An arginine, the only one at this site, sits in a surface loop of the target, with room beside it for both greasy and acidic neighbors. Not far away are a cysteine, a run of polar backbone, and a tyrosine next to an aspartate. The target is a cyanovirin-N domain-containing protein from Aspergillus, from a family best known for lectins that bind sugars. The binder is a 76-residue minibinder that meets the site with two helices. Both the structures and the verdicts on binding below were computed from predicted complexes; nothing was measured.

Target sequence: MSFQNSACNIYLDSDPGDTDRKTSLQATCNNDQGTGMTSQIKLDEALGNQDGRFSWNGQNFSNTARNVRLGMEGQREPVLHAELQDNSGEYRESEARLGEHVGNIDGQLRWNS

Starting binder sequence: NRDPDEVTEAELARMQRSERLQFAILNAIDALEAEGSPAARALVAALSRIANELNELNQPPHRDLIRRMRRLRRRQ

The two are predicted to dock like this:
């Protein structure tokens, strides 16, 4: 179930002190009690870079990415954008639709099965 | 002695109101999608655009600035 249908304040977590080159998704998710809960999920756990394109069931895309940002497009579709380094060493623009892979379970962001 | 937050009570209340407004919009979208009529679909599109704009106004650079201002006010 797509998390954006029950979440607001959907951002990438870009804390300047982050030393691990990791990209996390942060959102305020409505729990089963109707309370907004701030939750994070590490996108590098499930997203990789395959020849300059996002690859689901991969990992650590951030190591070869630049200009990583999140946009809400269409009817509230959270789309991750980044330039990913391809096998030639050149950076290619790539996109990943997060709503198909991330859900909200009782106020917490979780990977969909 | 420290000011624990740079966010005032008034600012916190406005942020909480914005959050409640965003969730109210999401609830309205859910109800309209269940109806499915052409008029409901048009309203979903308009409400979705409004929700996207509210989310953009709270993007990390804006939130990061508020967080950094809090840090500076604490005089760590």

In the starting model, the binder's first helix laid Phe23 against the target's Ala7, Cys8, Thr28 and Asn30, and Leu26 against Ser6, Ala7 and Arg76. Gln22 touched Cys8 and hydrogen-bonded to Asn9. The second helix ran from Arg76 toward Tyr11, with Asn52 and Asn55 bonding to the target's backbone on the way. This was the first baseline.

The first candidate carried E19Q + F23P + N52H + R67E, two edits on each helix. Its predicted affinity decreased by a large margin, and the baseline stayed. Before the edits, Phe23 filled the contact with Ala7, Cys8, Thr28 and Asn30, while Asn52 rested on Met72 and Arg76 and bonded to the backbone of Gly74. Glu19 and Arg67 had only slight contacts. The edited model gave no trustworthy placement, so the new contacts can't be read. Proline commonly disrupts helices, which may have contributed, but four edits came together and none can be singled out.

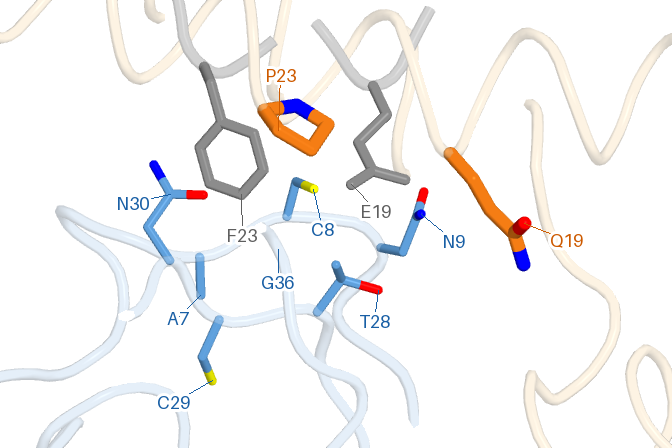
Close-up of F23P and E19Q, old side chains gray and new ones orange, with target residues including Ala7, Cys8, Asn9 and Asn30 in blue. These views use one predicted model apiece and draw its polar contacts as dashes; a bond that most other predictions lack is treated as absent in the text.

Next came N58K alone, on the second helix. Predicted affinity was essentially unchanged, and the edit was not carried forward. Asn58 had hydrogen-bonded to the target's Asn9 through its side chain and to Tyr11 through its own backbone. Lys58 kept only a glancing contact with Asn9. The likely inference is that those two bonds counted for little in the prediction, since losing them cost nothing visible.

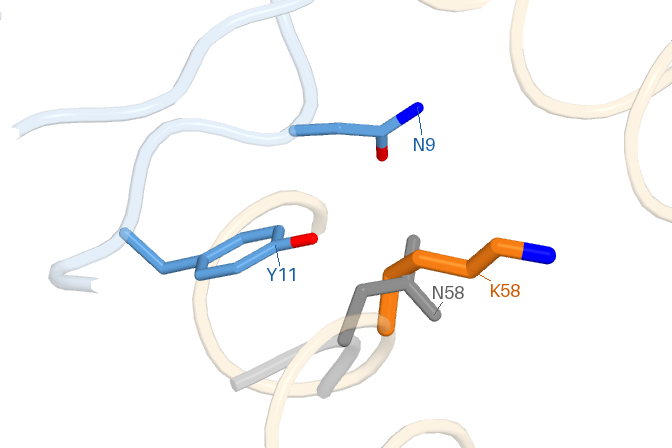
Close-up of N58K beside the target's Asn9 and Tyr11.

The following candidate made the single edit S48E, near the start of the second helix. By the model it was less likely to bind, a plain loss rather than a large one, and the baseline held. Ser48 had rested against the target's Gln75, in the loop that also holds Arg76. No reliable position emerged for Glu48. A glutamate could in principle pair with a nearby arginine, so the contacts don't explain why this one fared worse.

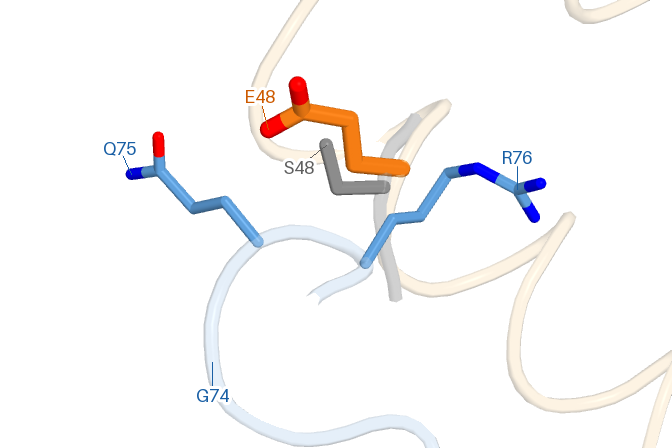
Close-up of S48E beside the target's Gly74, Gln75 and Arg76.

E19T + Q22Y + N52F + R68A was tried next, again spread over both helices. The edits were predicted to destabilize the complex strongly, and the baseline was kept. Gln22 had touched Cys8 and bonded to Asn9, and Asn52 had held Met72, Arg76 and the backbone of Gly74. Glu19 had offered little, and Arg68 no lasting contact. The new arrangement could not be placed with confidence. Tyrosine and phenylalanine are both much bulkier than the residues they replaced, which may have been hard to accommodate, though no single edit was isolated.

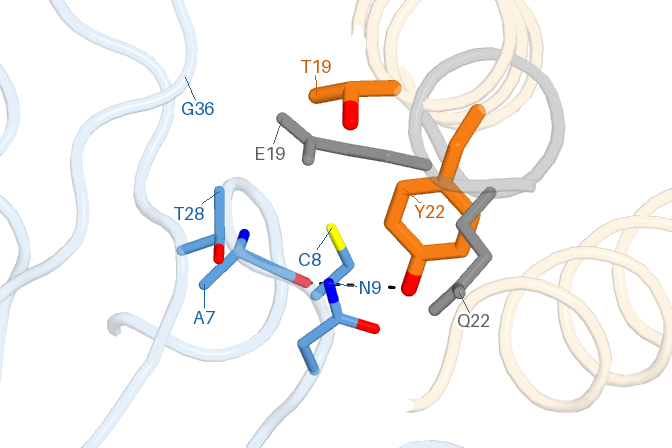
Close-up of Q22Y and E19T beside target residues including Cys8, Asn9 and Thr28.

Another candidate combined E19Q + L26F + M69L. Its predicted affinity fell sharply, leaving the baseline in place. Leu26, on the first helix, had lain against the target's Ser6, Ala7 and Arg76; Glu19 had only brushed the surface, and Met69 had no steady contact at all. With no dependable pose for the variant, the loss can't be traced. Phe26 was the only edit at a well-packed position, and its larger, flat ring may have suited that space poorly.

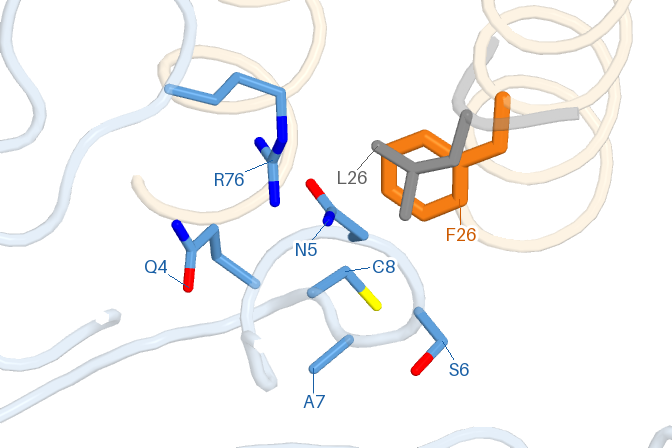
Close-up of L26F, laid onto the earlier design's pose, near the target's Ser6, Ala7 and Arg76.

L26K + S48K + P60M followed, with one edit on the first helix and two on the second. The model made this candidate far less likely to bind, and the baseline did not move. Leu26 had covered Ser6, Ala7 and Arg76, Ser48 had touched Gln75, and Pro60 had rested on Tyr11. None of the replacements could be placed reliably. Two new lysines near the target's Arg76 would bring like charges together, a plausible cost, but the share of each edit remains unknown.

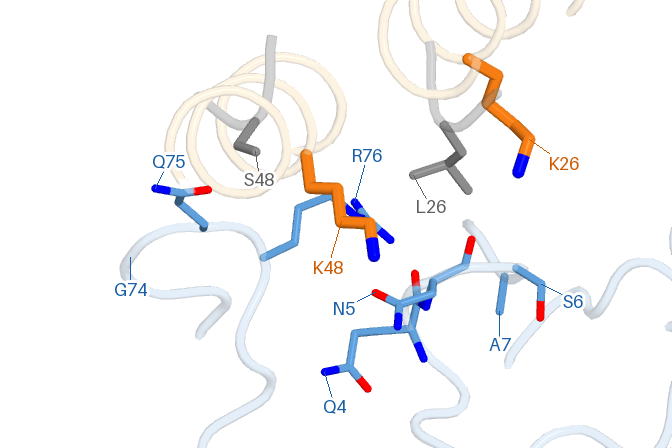
Close-up of L26K and S48K, laid onto the earlier design's pose, near the target's Ser6, Gln75 and Arg76.

The next edit, E19D, shortened one acidic side chain on the first helix and changed nothing else. Predicted affinity increased, and this candidate became the new baseline. Glu19 had made only weak contacts with Cys8, Asn9, Thr28 and Gly36. Asp19 settled against Cys8 and hydrogen-bonded to Asn9. Charge was the same in both, so the shorter reach probably let the polar group sit better beside Asn9.

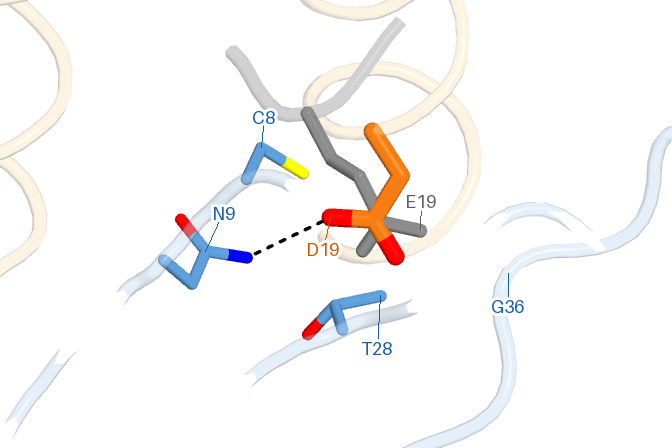
Close-up of E19D beside the target's Cys8, Asn9, Thr28 and Gly36.

On that baseline, E33Q was tried alone, toward the end of the first helix. The predicted affinity held level, and the edit was not adopted. Glu33 had only grazed the target's Gln75, and Gln33 did the same. Removing a charge at so marginal a contact apparently mattered little.

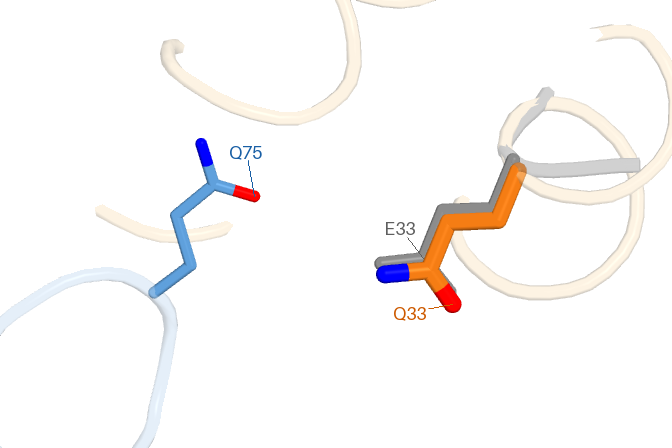
Close-up of E33Q beside the target's Gln75.

L26Y came next, again by itself. It was predicted to destabilize the complex severely, and the baseline remained. Leu26 by then lay against Ser6 and Arg76. Tyr26 had no trustworthy placement, so its contacts are unknown. Since nothing else had changed, the loss belongs to this edit: tyrosine is larger than leucine and carries a polar hydroxyl, and one or both may have been unwelcome.

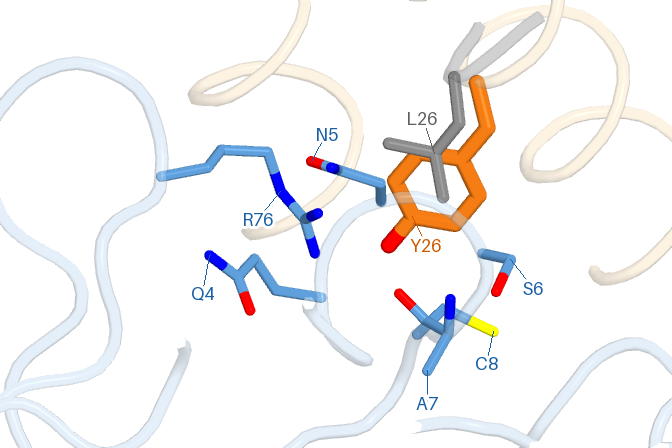
Close-up of L26Y, laid onto the earlier design's pose, near the target's Ser6, Ala7 and Arg76.

A four-part candidate, D19T + R20A + E35D + N58W, put three edits on the first helix and one on the second. Predicted affinity increased by a large margin, and all four were carried into the new baseline. Thr19 kept the hydrogen bond to Asn9 but lost the packing on Cys8. Positions 20 and 35 had no steady target contact before or after, and Trp58 lost the backbone bond that Asn58 had made to Tyr11. The gains appeared at unedited residues: Arg63 came to rest on Tyr11, while Arg67 formed a salt bridge with Asp13 and bonded to the backbone of Ser14. Those opposite charges plausibly helped, but the contacts don't show which edit brought them about.

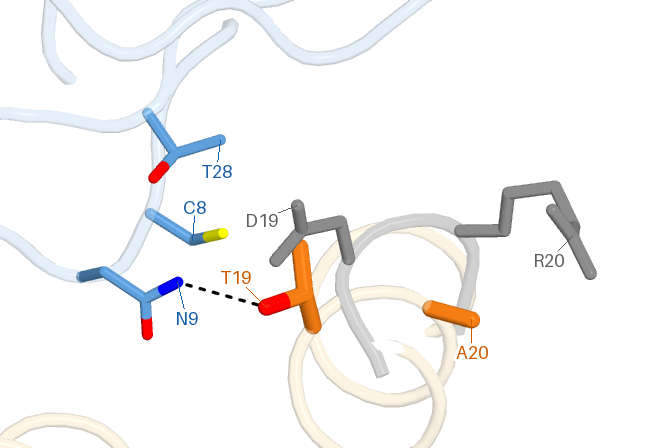
Close-up of D19T and R20A beside the target's Cys8, Asn9 and Thr28.

V44S + A51E + N52E + Q59W then changed four positions along the second helix. The model judged binding much less likely, and the baseline stood. Ala51 had rested on Arg76, Asn52 had touched Met72 and Arg76 while bonding to the backbone of Gly74, and Gln59 had lain on Tyr11. Val44 had been marginal. The new pose was not dependable. Acidic residues near Arg76 might have looked favorable on charge alone, so the result goes unexplained by the contacts, and blame can't be divided among the edits.

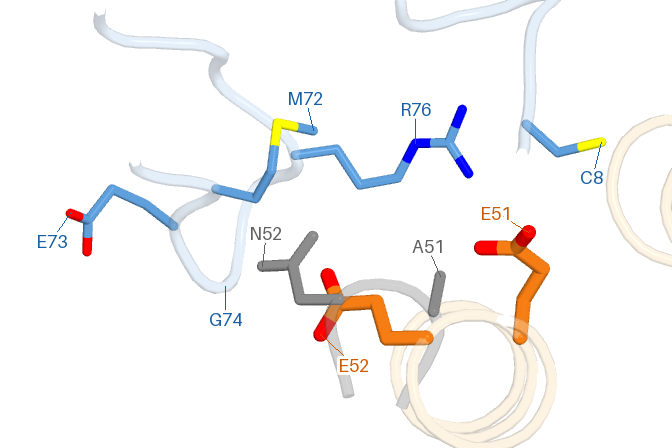
Close-up of N52E and A51E beside the target's Met72, Gly74 and Arg76.

The candidate with Q22M + H62N + R67H touched both helices. Its predicted affinity dropped steeply, and the baseline was retained. This time the pose was readable. Met22 still covered Cys8 but lost the bond to Asn9. His62 had bonded to and packed against Asn9, whereas Asn62 held nothing steadily. His67 kept only faint contact where Arg67 had paired with Asp13 and bonded to Ser14's backbone. New contacts to Arg76 came from Ile29, Glu33 and Ser48, yet Leu26 lost its own, and Gln59 and Arg63 came away from Tyr11. The polar bonds lost near Asn9 and Asp13 probably outweighed the gains, though the three edits can't be separated.

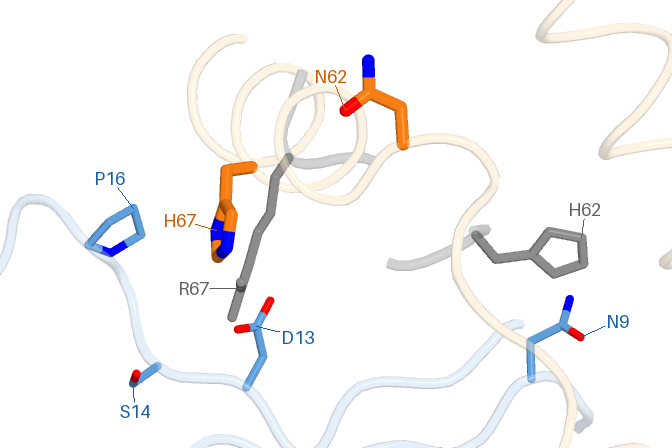
Close-up of R67H and H62N beside the target's Asn9, Asp13, Ser14 and Pro16.

F23Y + A45E + Q59H was tested next. It was predicted to destabilize the complex heavily, and the baseline continued. Phe23 had by now reached Gly36 as well as Ala7, Cys8, Thr28 and Asn30; Gln59 had rested on Tyr11, and Ala45 had merely grazed Gln75. The variant gave no reliable pose. Tyrosine keeps the ring but adds a polar hydroxyl, a possible burden in that close contact, though the other two edits may share the loss.

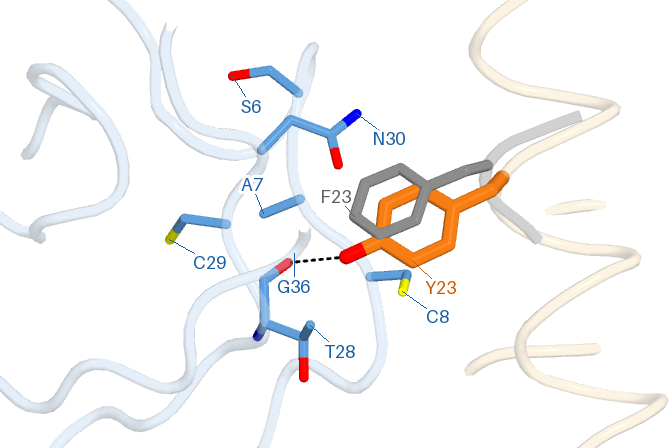
Close-up of F23Y beside target residues including Ala7, Cys8, Thr28, Asn30 and Gly36.

Three edits on the second helix, S48D + P60A + I66M, made up the following candidate. Predicted affinity increased, and the set became the new baseline. Asp48 kept Ser48's contact with Gln75 and added a salt bridge to Arg76. Position 60 had no steady contact either way, while Met66 settled on Thr38, where Ile66 had made only light touches. Ile29 gained Arg76, Asn55 gained Met72 and His62 gained a bond to Tyr11, against the loss of Arg67's bond to Ser14's backbone. The opposite charges of Asp48 and Arg76 offer a reasonable partial explanation, but the longer Glu48 had fared worse alone, so charge was not the whole story.

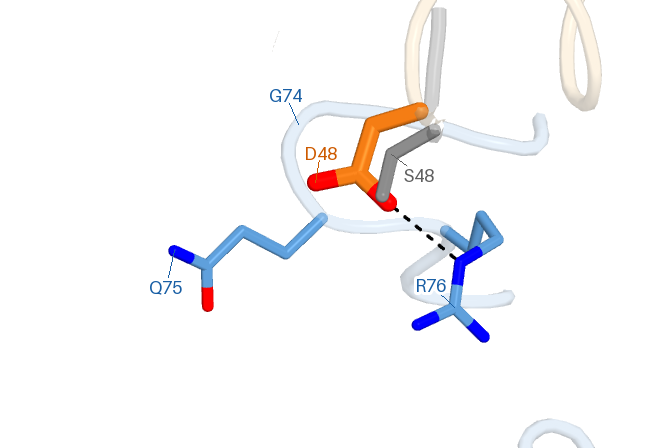
Close-up of S48D beside the target's Gly74, Gln75 and Arg76.

F23L + N55R + H62Y + R63V was applied to this baseline. The predicted affinity fell by a wide margin, and none of the four was kept. Leu23 still covered Ala7, Cys8 and Asn30 but lost Thr28 and Gly36. Arg55 held Met72 but gave up the bonds to the backbones of Asn9 and Ile10. Tyr62 stayed packed on Asn9 and Tyr11 without His62's hydrogen bonds, and Val63 kept only the packing on Tyr11, losing Asp13 and the bonds to Tyr11 and Leu12. A few contacts appeared elsewhere, including a bond from Asn27 to Asn30, while Ile29 and Ala51 both left Arg76. The broad loss of polar contacts likely hurt, with no way to rank the edits.

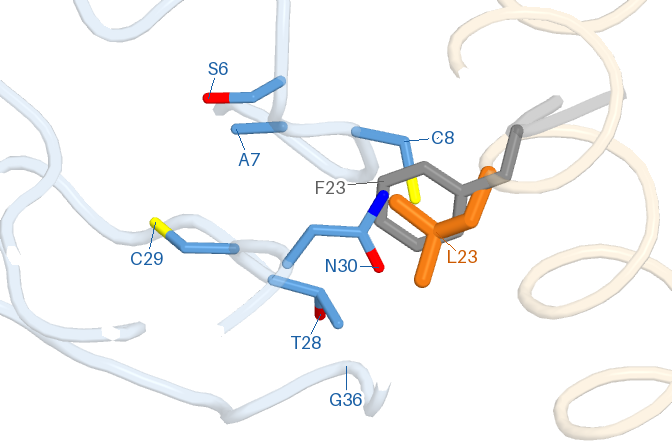
Close-up of F23L beside target residues including Ala7, Cys8, Thr28, Asn30 and Gly36.

F23Q was then tried as a single edit. The model again made binding far less likely, and the baseline was unchanged. Phe23's broad packing on Ala7, Cys8, Thr28, Asn30 and Gly36 gave way to one hydrogen bond with Asn30. Leu26 also lost Ser6, and Asn55 lost Met72. Here the edit stood alone, and the inference is that one polar bond could not replace a large hydrophobic ring.

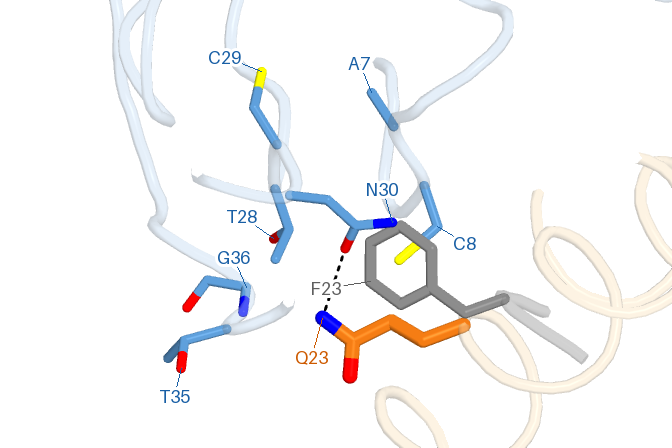
Close-up of F23Q beside target residues including Ala7, Cys8, Thr28, Asn30 and Gly36.

A51M, in the second helix, was also tried alone. Predicted affinity showed no meaningful change, so the baseline stayed. Met51 rested on Arg76 just as Ala51 had. Met66 gained Gln26, while Ile29 lost Arg76 and Asn55 lost Met72. The longer side chain was apparently tolerated, with small gains and losses roughly balancing.

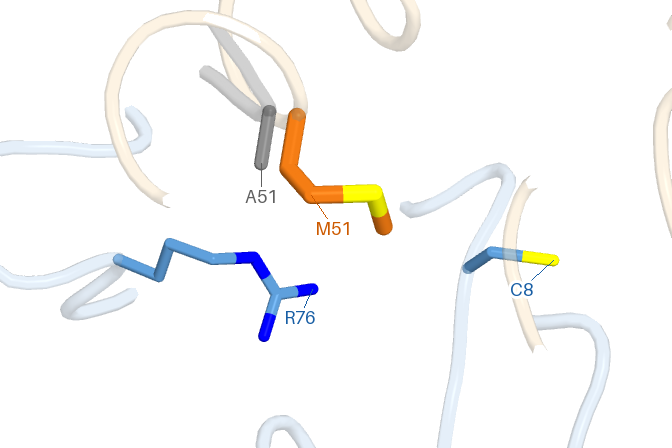
Close-up of A51M beside the target's Cys8 and Arg76.

The best design overall was therefore the baseline set by S48D + P60A + I66M, which also carried Thr19, Ala20, Asp35 and Trp58. Its predicted affinity was far above that of the starting binder.

Final binder sequence: NRDPDEVTEAELARMQRSTALQFAILNAIDALEADGSPAARALVAALDRIANELNELWQAPHRDLMRRMRRLRRRQ

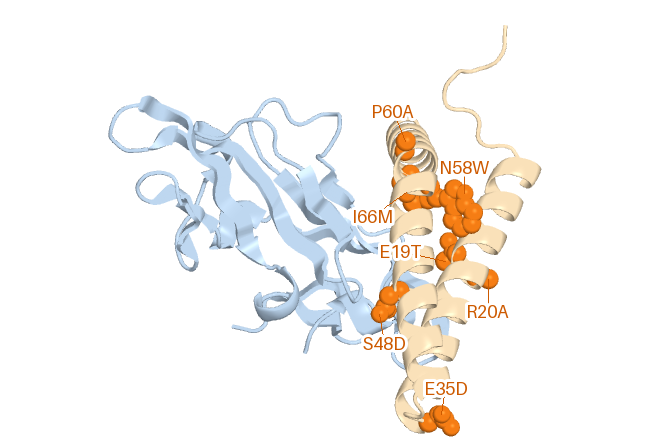
The whole final complex, with the target in pale blue, the binder in pale orange, and the side chains that differ from the start as orange spheres.

For this target, the predictions favored a hydrophobic anchor on the first helix. Phe23 belonged over Ala7, Cys8, Thr28, Asn30 and Gly36: glutamine alone was far worse, and proline, tyrosine and leucine all appeared in losing sets. Leu26 was best left as leucine beside Ser6 and Arg76, since tyrosine alone was costly and phenylalanine and lysine fell in losing company. At position 19, a short side chain able to bond to Asn9 looked useful. Aspartate helped by itself; threonine came with one large gain but also with one large loss, so it was no guarantee.

Around Arg76, the predictions favored aspartate at 48, with the caution that it was never tested alone and that glutamate there did worse. Position 51 accepted alanine or methionine. Asn52, which bonded to the target's backbone, was replaced only within losing groups, so keeping it is prudent rather than proven. The same holds for Gln22, Asn55, His62, Arg63 and Arg67, whose polar contacts ran along Asn9 to Asp13; there, side chains that can hydrogen-bond, with a positive charge facing Asp13, seemed the better choice. Positions 33 and 58 were more forgiving. What the predictions most clearly advised against was trading the Phe23 ring for a polar side chain, or swapping Leu26 for tyrosine.